Nanobody substitutions against a Ner DNA-binding domain

The binder covered the end of one helix, the loop after it and one face of a second helix on the target, a Ner winged helix-turn-helix DNA-binding domain-containing protein from Rhodobacterales. All structures and binding outcomes here were computed, not measured.

Target: MRHNDIPIDRARHARIKCELEIRGLKLTDLAQRIGVGASAVSSVSLGKSRSEKIEKYLASVLNQSVEELFPERYAQSEVAEEQSPGNAVNP

Starting nanobody: QVQLVESGGGLVQPGGSLRLSCAASGFTFSDAIMNWYRQVPGQGLEWVTSIQPGGDTFYADSVKGRFTVSRDNPKSTVSLQMNSLKPEDTGVYYCMAIDMSGDFTEHWGQGTQVTVSS

Predicted starting complex, target first:
């Protein structure tokens, strides 16, 4: 089995953009609001880079937990029997 | 009881200067990203500037070189120094916080009026 294709997830990226559009937002609006470079949010959304800050903000804007939005990036989180209200990184 | 209270607005002539202040309470200010927005009559809400907890700043092209944002974490305030003001800078200026230590909720102030008129 080969694993040379780093998972750039264009399908999820497209869904994120669609959900933002429904809310009247663009990825560049989010970049401005959290004070990062113009392409930083899209790079994290695609999977070209990682940022816990940007990932959490995206999840918050979309009213999801970070584990729901990026399950493969937070797979090490305890998905145990215990409930984690609010932020899954900080139950 | 998050509160953001803007002050320092007023009437000023073109080419003048004005300093806005935003006093924050009810959240961990030192972990928040602070923003200034403005509402120009007849236009939508326009992003003006952001300042990170660590002090890094970002500006809209229309205000670069004229406006300077700063923060004072011990006093829980963010300030906007506006120089070389133009009539097109007229609007209601809003302070906005993204509270990263909480739930990344956006908190908005009530705004302060800036009028640049010859």
């Amino acid at each position: 089995m080969r694993h040379n294709d780093i998972p750039i997830d264009r399908a999820r990226h497209a869904r994120i953009k669609c959900e933002l559009e429904i809310r009247g937002l663009k990825l560049t609006d989010l970049a401005q609001r959290i004070g990062v470079g113009a392409s930083a949010v899209s790079s994290v959304s695609l999977g070209k880079s990682r940022s816990e800050k940007i990932e959490k903000y995206l999840a918050s804007v979309l009213n999801q937990s970070v584990e729901e939005l990026f399950p493969e990036r937070y797979a090490q989180s305890e998905v145990a029997e215990e409930q984690s209200p609010g932020n899954a990184v900080n139950p | 009881q998050v509160q953001l209270v803007e002050s320092g607005g007023g009437l000023v002539q073109p080419g003048g200067s004005l300093r806005l202040s935003c006093a924050a309470s009810g959240f961990t200010f030192s972990d928040a990203i602070m923003n200034w927005y403005r509402q120009v009559p007849g236009q939508g809400l326009e992003w003006v500037t952001s300042i990170q907890p660590g002090g890094d700043t970002f500006y809209a092209d229309s205000v670069k070189g004229r406006f300077t944002v700063s923060r004072d974490n011990p006093k829980s305030t963010v300030s906007l120094q506006m120089n070389s003001l133009k009539p097109e800078d007229t609007g209601v200026y809003y302070c906005m916080a993204i509270d990263m230590s909480g739930d990344f909720t956006e908190h908005w102030g009530q705004g302060t009026q800036v009028t640049v008129s010859s």

Numbering ran sequentially along each chain, with no antibody scheme. Every substitution was in the binder and was compared with the working design, initially the starting nanobody.

Mutant 1. E106->D shortened a CDR3 residue that formed a salt bridge with target R33 and a hydrogen bond with target Y57. Predicted binding was diminished. No reliable complex emerged, but aspartate keeps the charge, so lost reach was the likely cause.

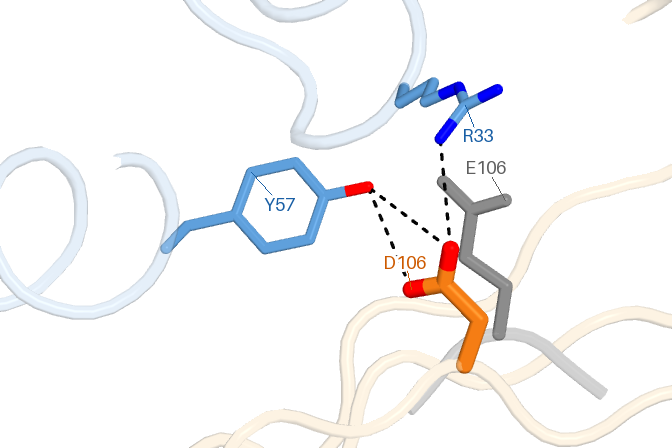
E106->D near target R33 and Y57, with the old side chain gray, the new one orange and target residues blue. Here and below, any dashes link polar atoms that lie close in one sampled model; the discussion ignores those that don't recur across predictions.

Mutant 2. M100->F replaced a CDR3 methionine lying against target K53. In silico, it lowered affinity. The binder's placement became uncertain; a rigid ring may fit beside the lysine less easily than an aliphatic chain.

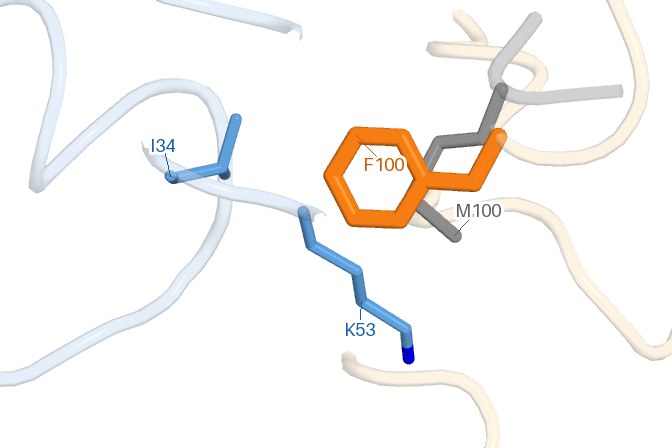
M100->F with target I34 and K53.

Mutant 3. N35->T/S50->L/F104->P changed the hydrogen-bond partners of the target's R33 and Q32 backbone, plus a ring resting on target K53, K56 and Y57. The modelled interaction was much weaker than the working design's, with no dependable pose. Leucine cannot replace the hydroxyl, nor proline the broad ring, but the effects could not be separated.

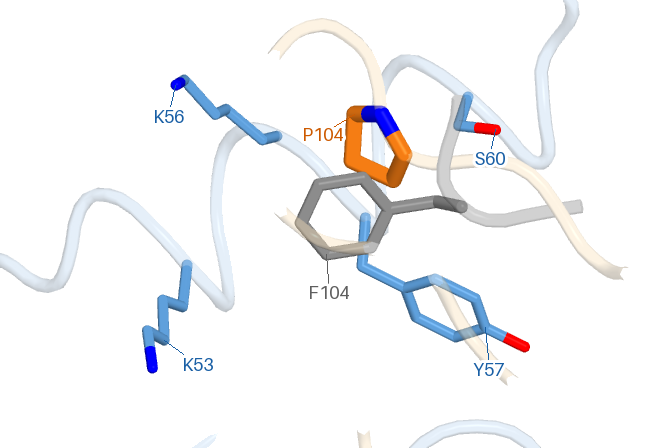
F104->P with target K53, K56, Y57 and S60.

Mutant 4. Q52->N shortened a CDR2 amide that hydrogen-bonded to target K53 and the backbone of target I34 and G35. It was predicted to be a large setback, and docking was unresolved. In this background, the shorter chain perhaps could not span those partners.

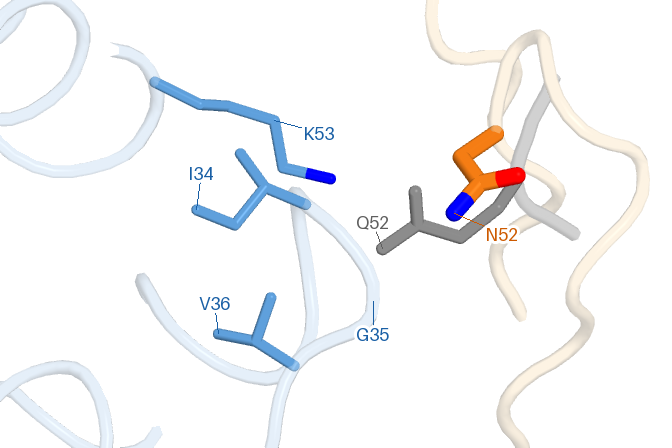
Q52->N with target I34, G35, V36 and K53.

Mutant 5. S50->M/F58->L/E106->D altered the serine bonded to the target's Q32 backbone, the ring over target G35 and the glutamate paired with target R33. Computed binding was greatly diminished, leaving no trustworthy contacts. E106->D had already cost something alone, and losing the hydroxyl and ring may have added to that.

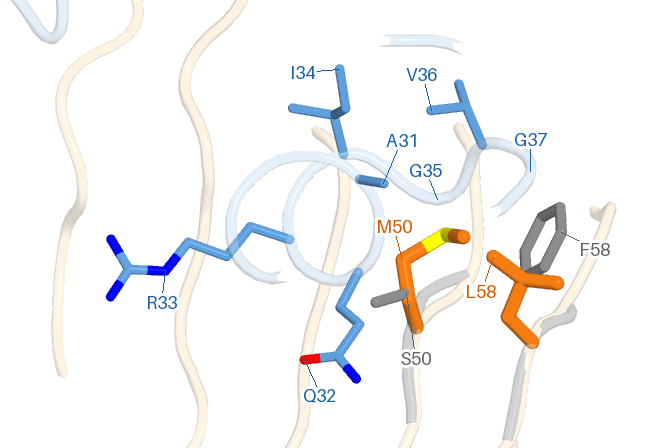
F58->L and S50->M laid onto the earlier pose, with target A31 through G37.

Mutant 6. N35->K replaced the CDR1 asparagine that touched target R33 and hydrogen-bonded to its backbone. In silico, affinity fell sharply and no clear binding mode remained. Lysine probably overshot the backbone while bringing positive charge next to the arginine.

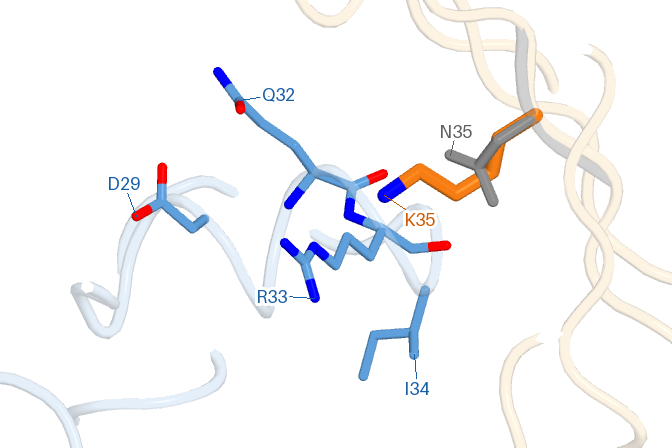
N35->K laid onto the earlier pose, with target D29, Q32, R33 and I34.

Mutant 7. F58->H/I98->W/M100->R changed residues that touched, respectively, target G35, the target's R33, I34 and Y57, and target K53. Relative to the working design, the predicted interaction was far weaker. The complex was poorly defined; crowding by tryptophan and repulsion between arginine and target K53 were both plausible.

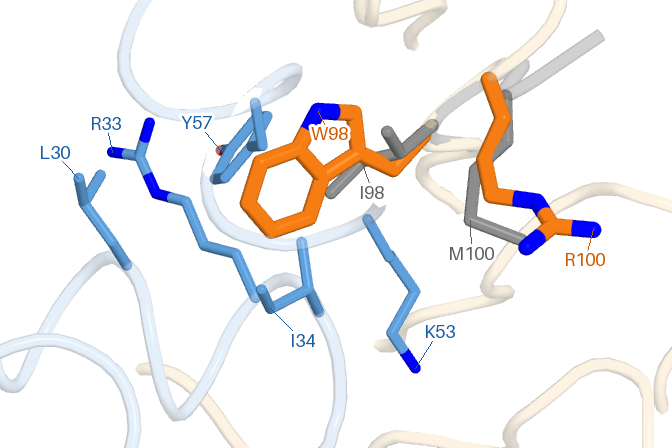
I98->W and M100->R laid onto the earlier pose, with target L30, R33, I34, K53 and Y57.

Mutant 8. I33->Y/F58->Y/M96->N replaced side chains in contact with target I34, G35 and R33, respectively. The combination was expected to be a major setback, and it yielded no credible pose. Tyrosine may have been too bulky beside target I34, although no substitution was isolated.

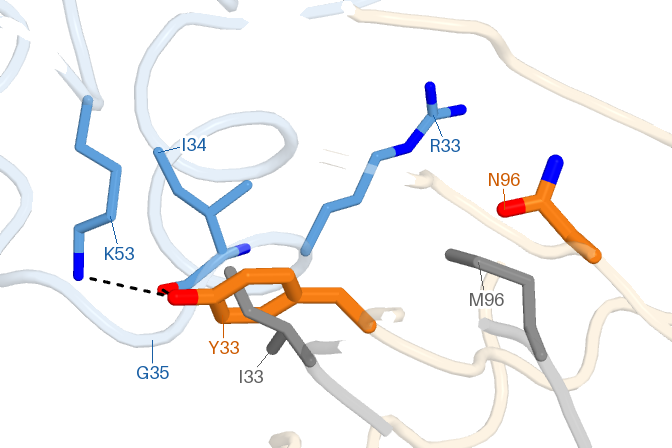
I33->Y and M96->N with target R33, I34, G35 and K53.

Mutant 9. P53->E changed a CDR2 proline that had no consistent target contact. Predicted binding was enhanced. The glutamate formed a salt bridge with target K53, apparently putting an idle position to use against a nearby positive charge. This mutant became the working design.

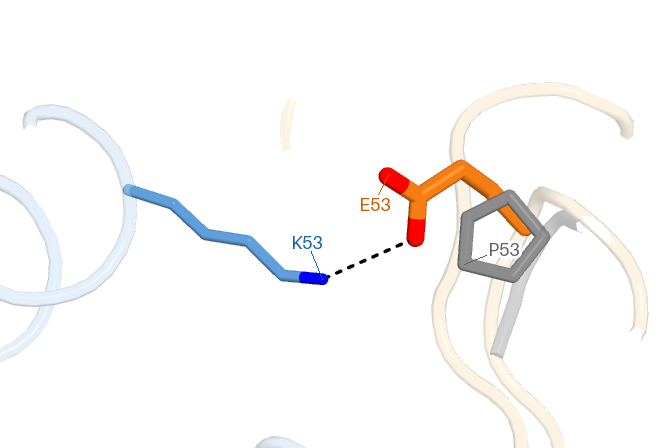
P53->E with target K53.

Mutant 10. N35->E/E53->V/E106->S altered the amide bonded to the target's R33 backbone and the glutamates paired with target K53 and R33. In silico, affinity dropped steeply, with no settled pose. Valine and serine could not keep the salt bridges, and glutamate cannot donate a hydrogen bond to a backbone carbonyl; any of these could have contributed.

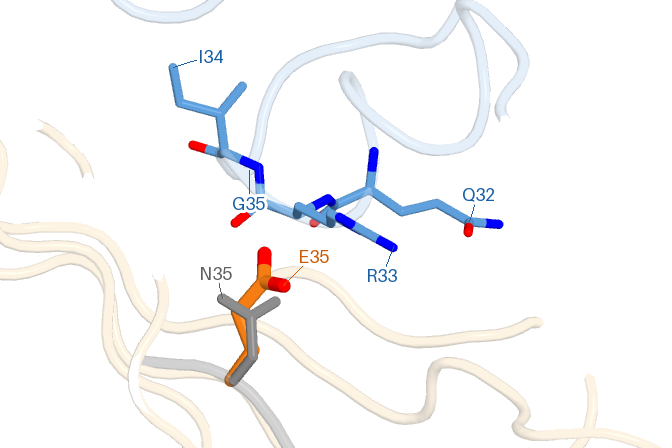
N35->E laid onto the earlier pose, with target Q32, R33, I34 and G35.

Mutant 11. N35->Y/Q52->S/F58->Y changed the asparagine at target R33 and two residues against target G35. In the working design, Q52 hydrogen-bonded only to the G35 backbone. The modelled interaction became much weaker and its geometry uncertain. Tyrosine may have crowded the target's helix end, or serine fallen short of its loop.

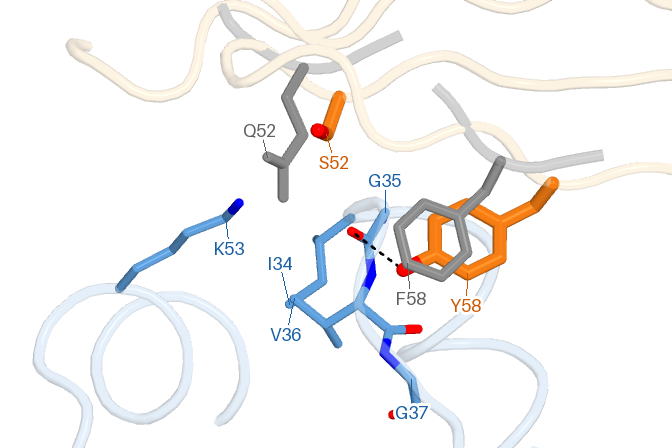
F58->Y and Q52->S with target I34, G35, V36, G37 and K53.

Mutant 12. I33->K replaced the CDR1 isoleucine that leaned on target I34. It was predicted to be a severe setback, with no convincing complex. Lysine likely disrupted a hydrophobic contact and put positive charge near target R33 and K53.

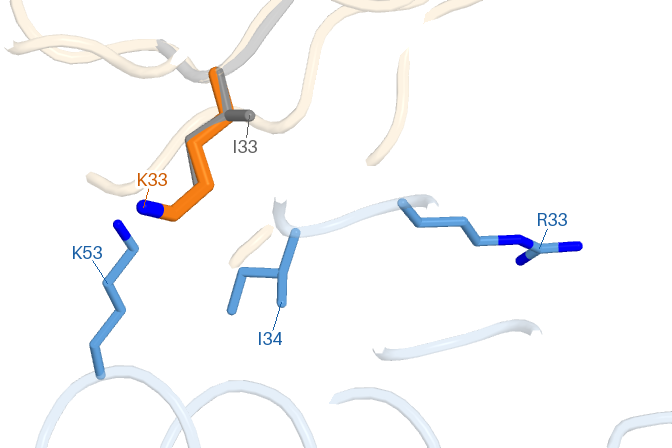
I33->K laid onto the earlier pose, with target R33, I34 and K53.

Mutant 13. Q52->N/F58->Y/M100->L altered the two residues against target G35 and the methionine beside target K53. Computed binding was greatly enhanced, and the mutant became the working design. N52 kept the G35 backbone hydrogen bond, Y58 extended to target V36, and L100 stayed against K53. Binder M96 lost touch with target R33, and E106 lost its bond to target Y57. No substitution could take sole credit. Q52->N had been costly in the starting design, so context mattered: with binder E53 engaging target K53, a long amide was perhaps no longer needed.

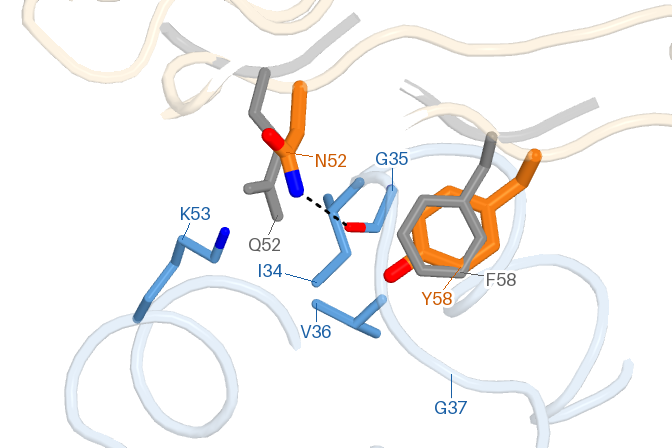
Q52->N and F58->Y with target I34, G35, V36, G37 and K53.

Mutant 14. I33->V/G102->D trimmed the residue against target I34 and changed a CDR3 glycine without a steady contact. In silico, affinity rose, and both substitutions were carried forward. V33 still touched I34, while D102 found no lasting partner, so their contacts did not explain the gain. A snugger fit or general attraction to the basic patch was possible.

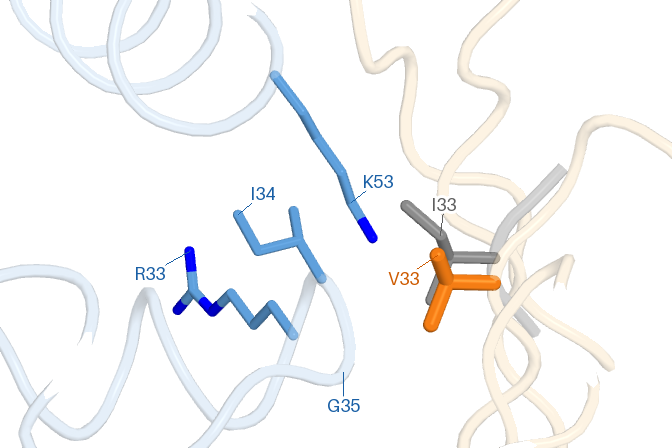
I33->V with target R33, I34, G35 and K53.

Mutant 15. V33->P/S50->K replaced the valine against target I34 and the serine bonded to the target's Q32 backbone. The predicted interaction was far weaker than the working design's, and no pose could be trusted. Proline might have distorted the binder's backbone, or lysine overfilled the serine's space.

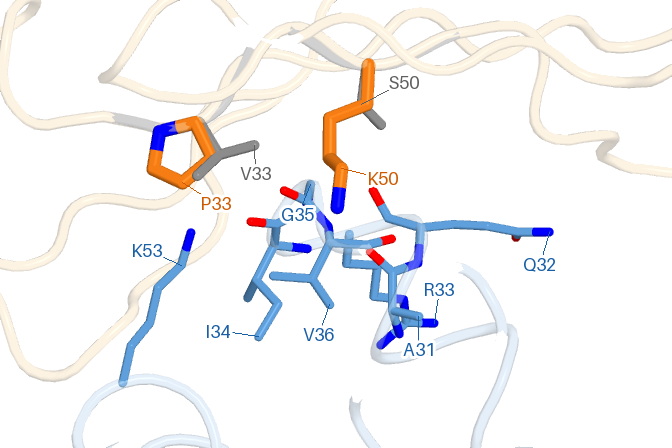
S50->K and V33->P laid onto the earlier pose, with target A31 through V36 and K53.

Mutant 16. Y58->F/L100->I changed the ring now covering target G35, V36 and G37, and the leucine against target K53. The pair was predicted to be a wash and was not kept. F58 retained G35 and V36 but not G37, and I100 only grazed K53. The tyrosine hydroxyl and the exact branching of leucine therefore seemed dispensable here.

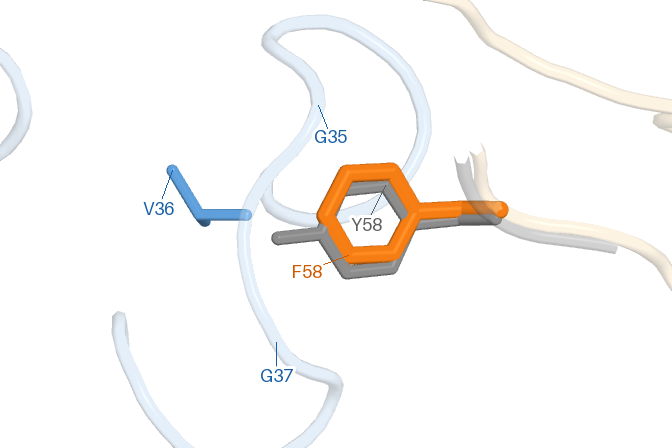
Y58->F with target G35, V36 and G37.

Mutant 17. N35->Y replaced the asparagine hydrogen-bonded to the target's R33 backbone. Modelled binding was heavily diminished, with no well-defined complex. The ring probably could not fit where the small amide had sat, which may also have sufficed to explain mutant 11.

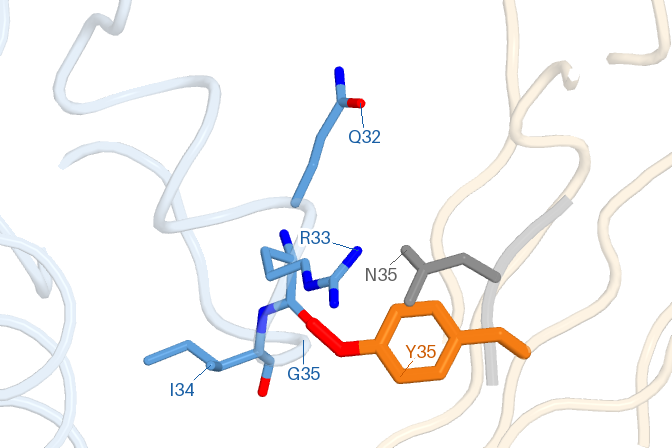
N35->Y with target Q32, R33, I34 and G35.

Mutant 18. N52->Q/I98->Q changed the amide bonded to the target's G35 backbone and the isoleucine against target R33. In silico, affinity fell markedly and docking became unreliable. Glutamine had served at position 52 earlier, which cast suspicion on the loss of hydrophobic packing at 98, though the longer amide might no longer have fitted.

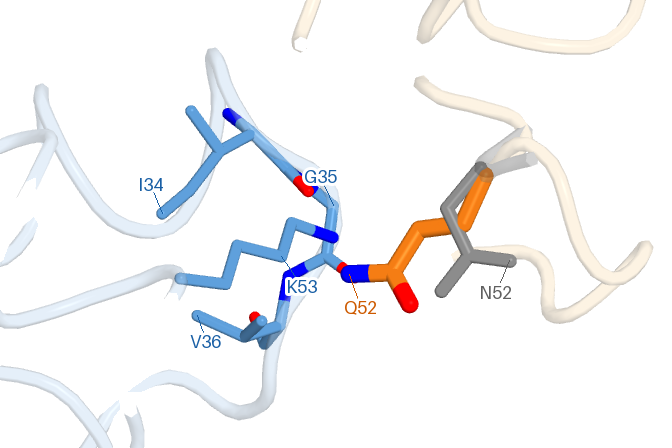
N52->Q laid onto the earlier pose, with target I34, G35, V36 and K53.

Mutant 19. S50->T added a methyl group to the residue bonded to the target's Q32 backbone. The predicted interaction was neither stronger nor weaker, and serine was retained. T50 preserved the hydrogen bond, while binder Y58 lost contact with target G37. A small hydroxyl side chain appeared sufficient.

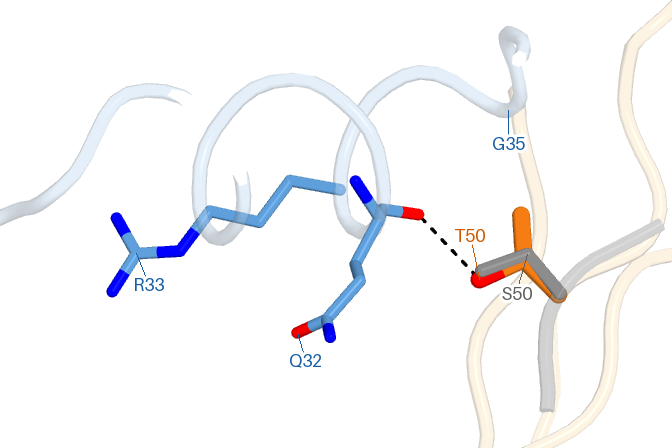
S50->T with target Q32, R33 and G35.

The best design overall was mutant 14, carrying I33->V/Q52->N/P53->E/F58->Y/M100->L/G102->D. It had a confidently modelled interface and was predicted to bind far better than the start.

Final nanobody: QVQLVESGGGLVQPGGSLRLSCAASGFTFSDAVMNWYRQVPGQGLEWVTSINEGGDTYYADSVKGRFTVSRDNPKSTVSLQMNSLKPEDTGVYYCMAIDLSDDFTEHWGQGTQVTVSS

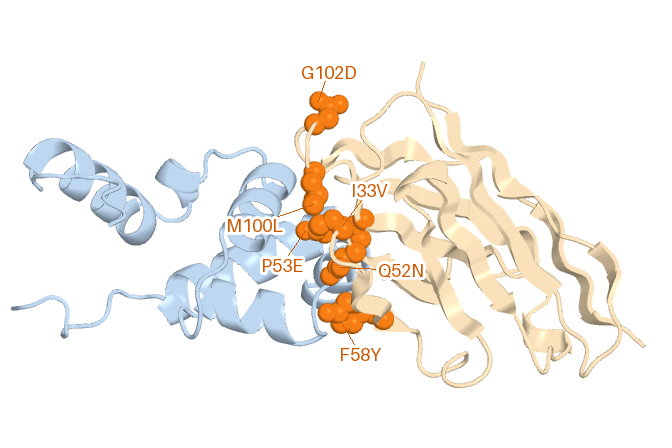
The final complex, with the target pale blue, the binder pale orange and side chains that differ from the start as orange spheres.

The predictions favored compact polar side chains along the target's helix end and loop: serine or threonine at binder position 50 for the Q32 backbone, asparagine at 35 for the R33 backbone and, in the final background, asparagine at 52 for the G35 backbone. They also favored glutamates at binder positions 53 and 106, paired with target K53 and R33.

Around these, the preferred binder had aliphatic V33, I98 and L100 against target I34, R33 and K53, respectively, and tyrosine or phenylalanine at 58 over the loop. Its W47 met target Q32, F104 lay against target I34, K56 and Y57, and D103 hydrogen-bonded to target S60, though none of these was tested alone.

Single substitutions argued against lysine at binder positions 33 and 35, tyrosine at 35, phenylalanine at 100 and aspartate at 106. Larger residues at 50 and replacements for I98 were disfavored only in combinations, so those warnings were less certain.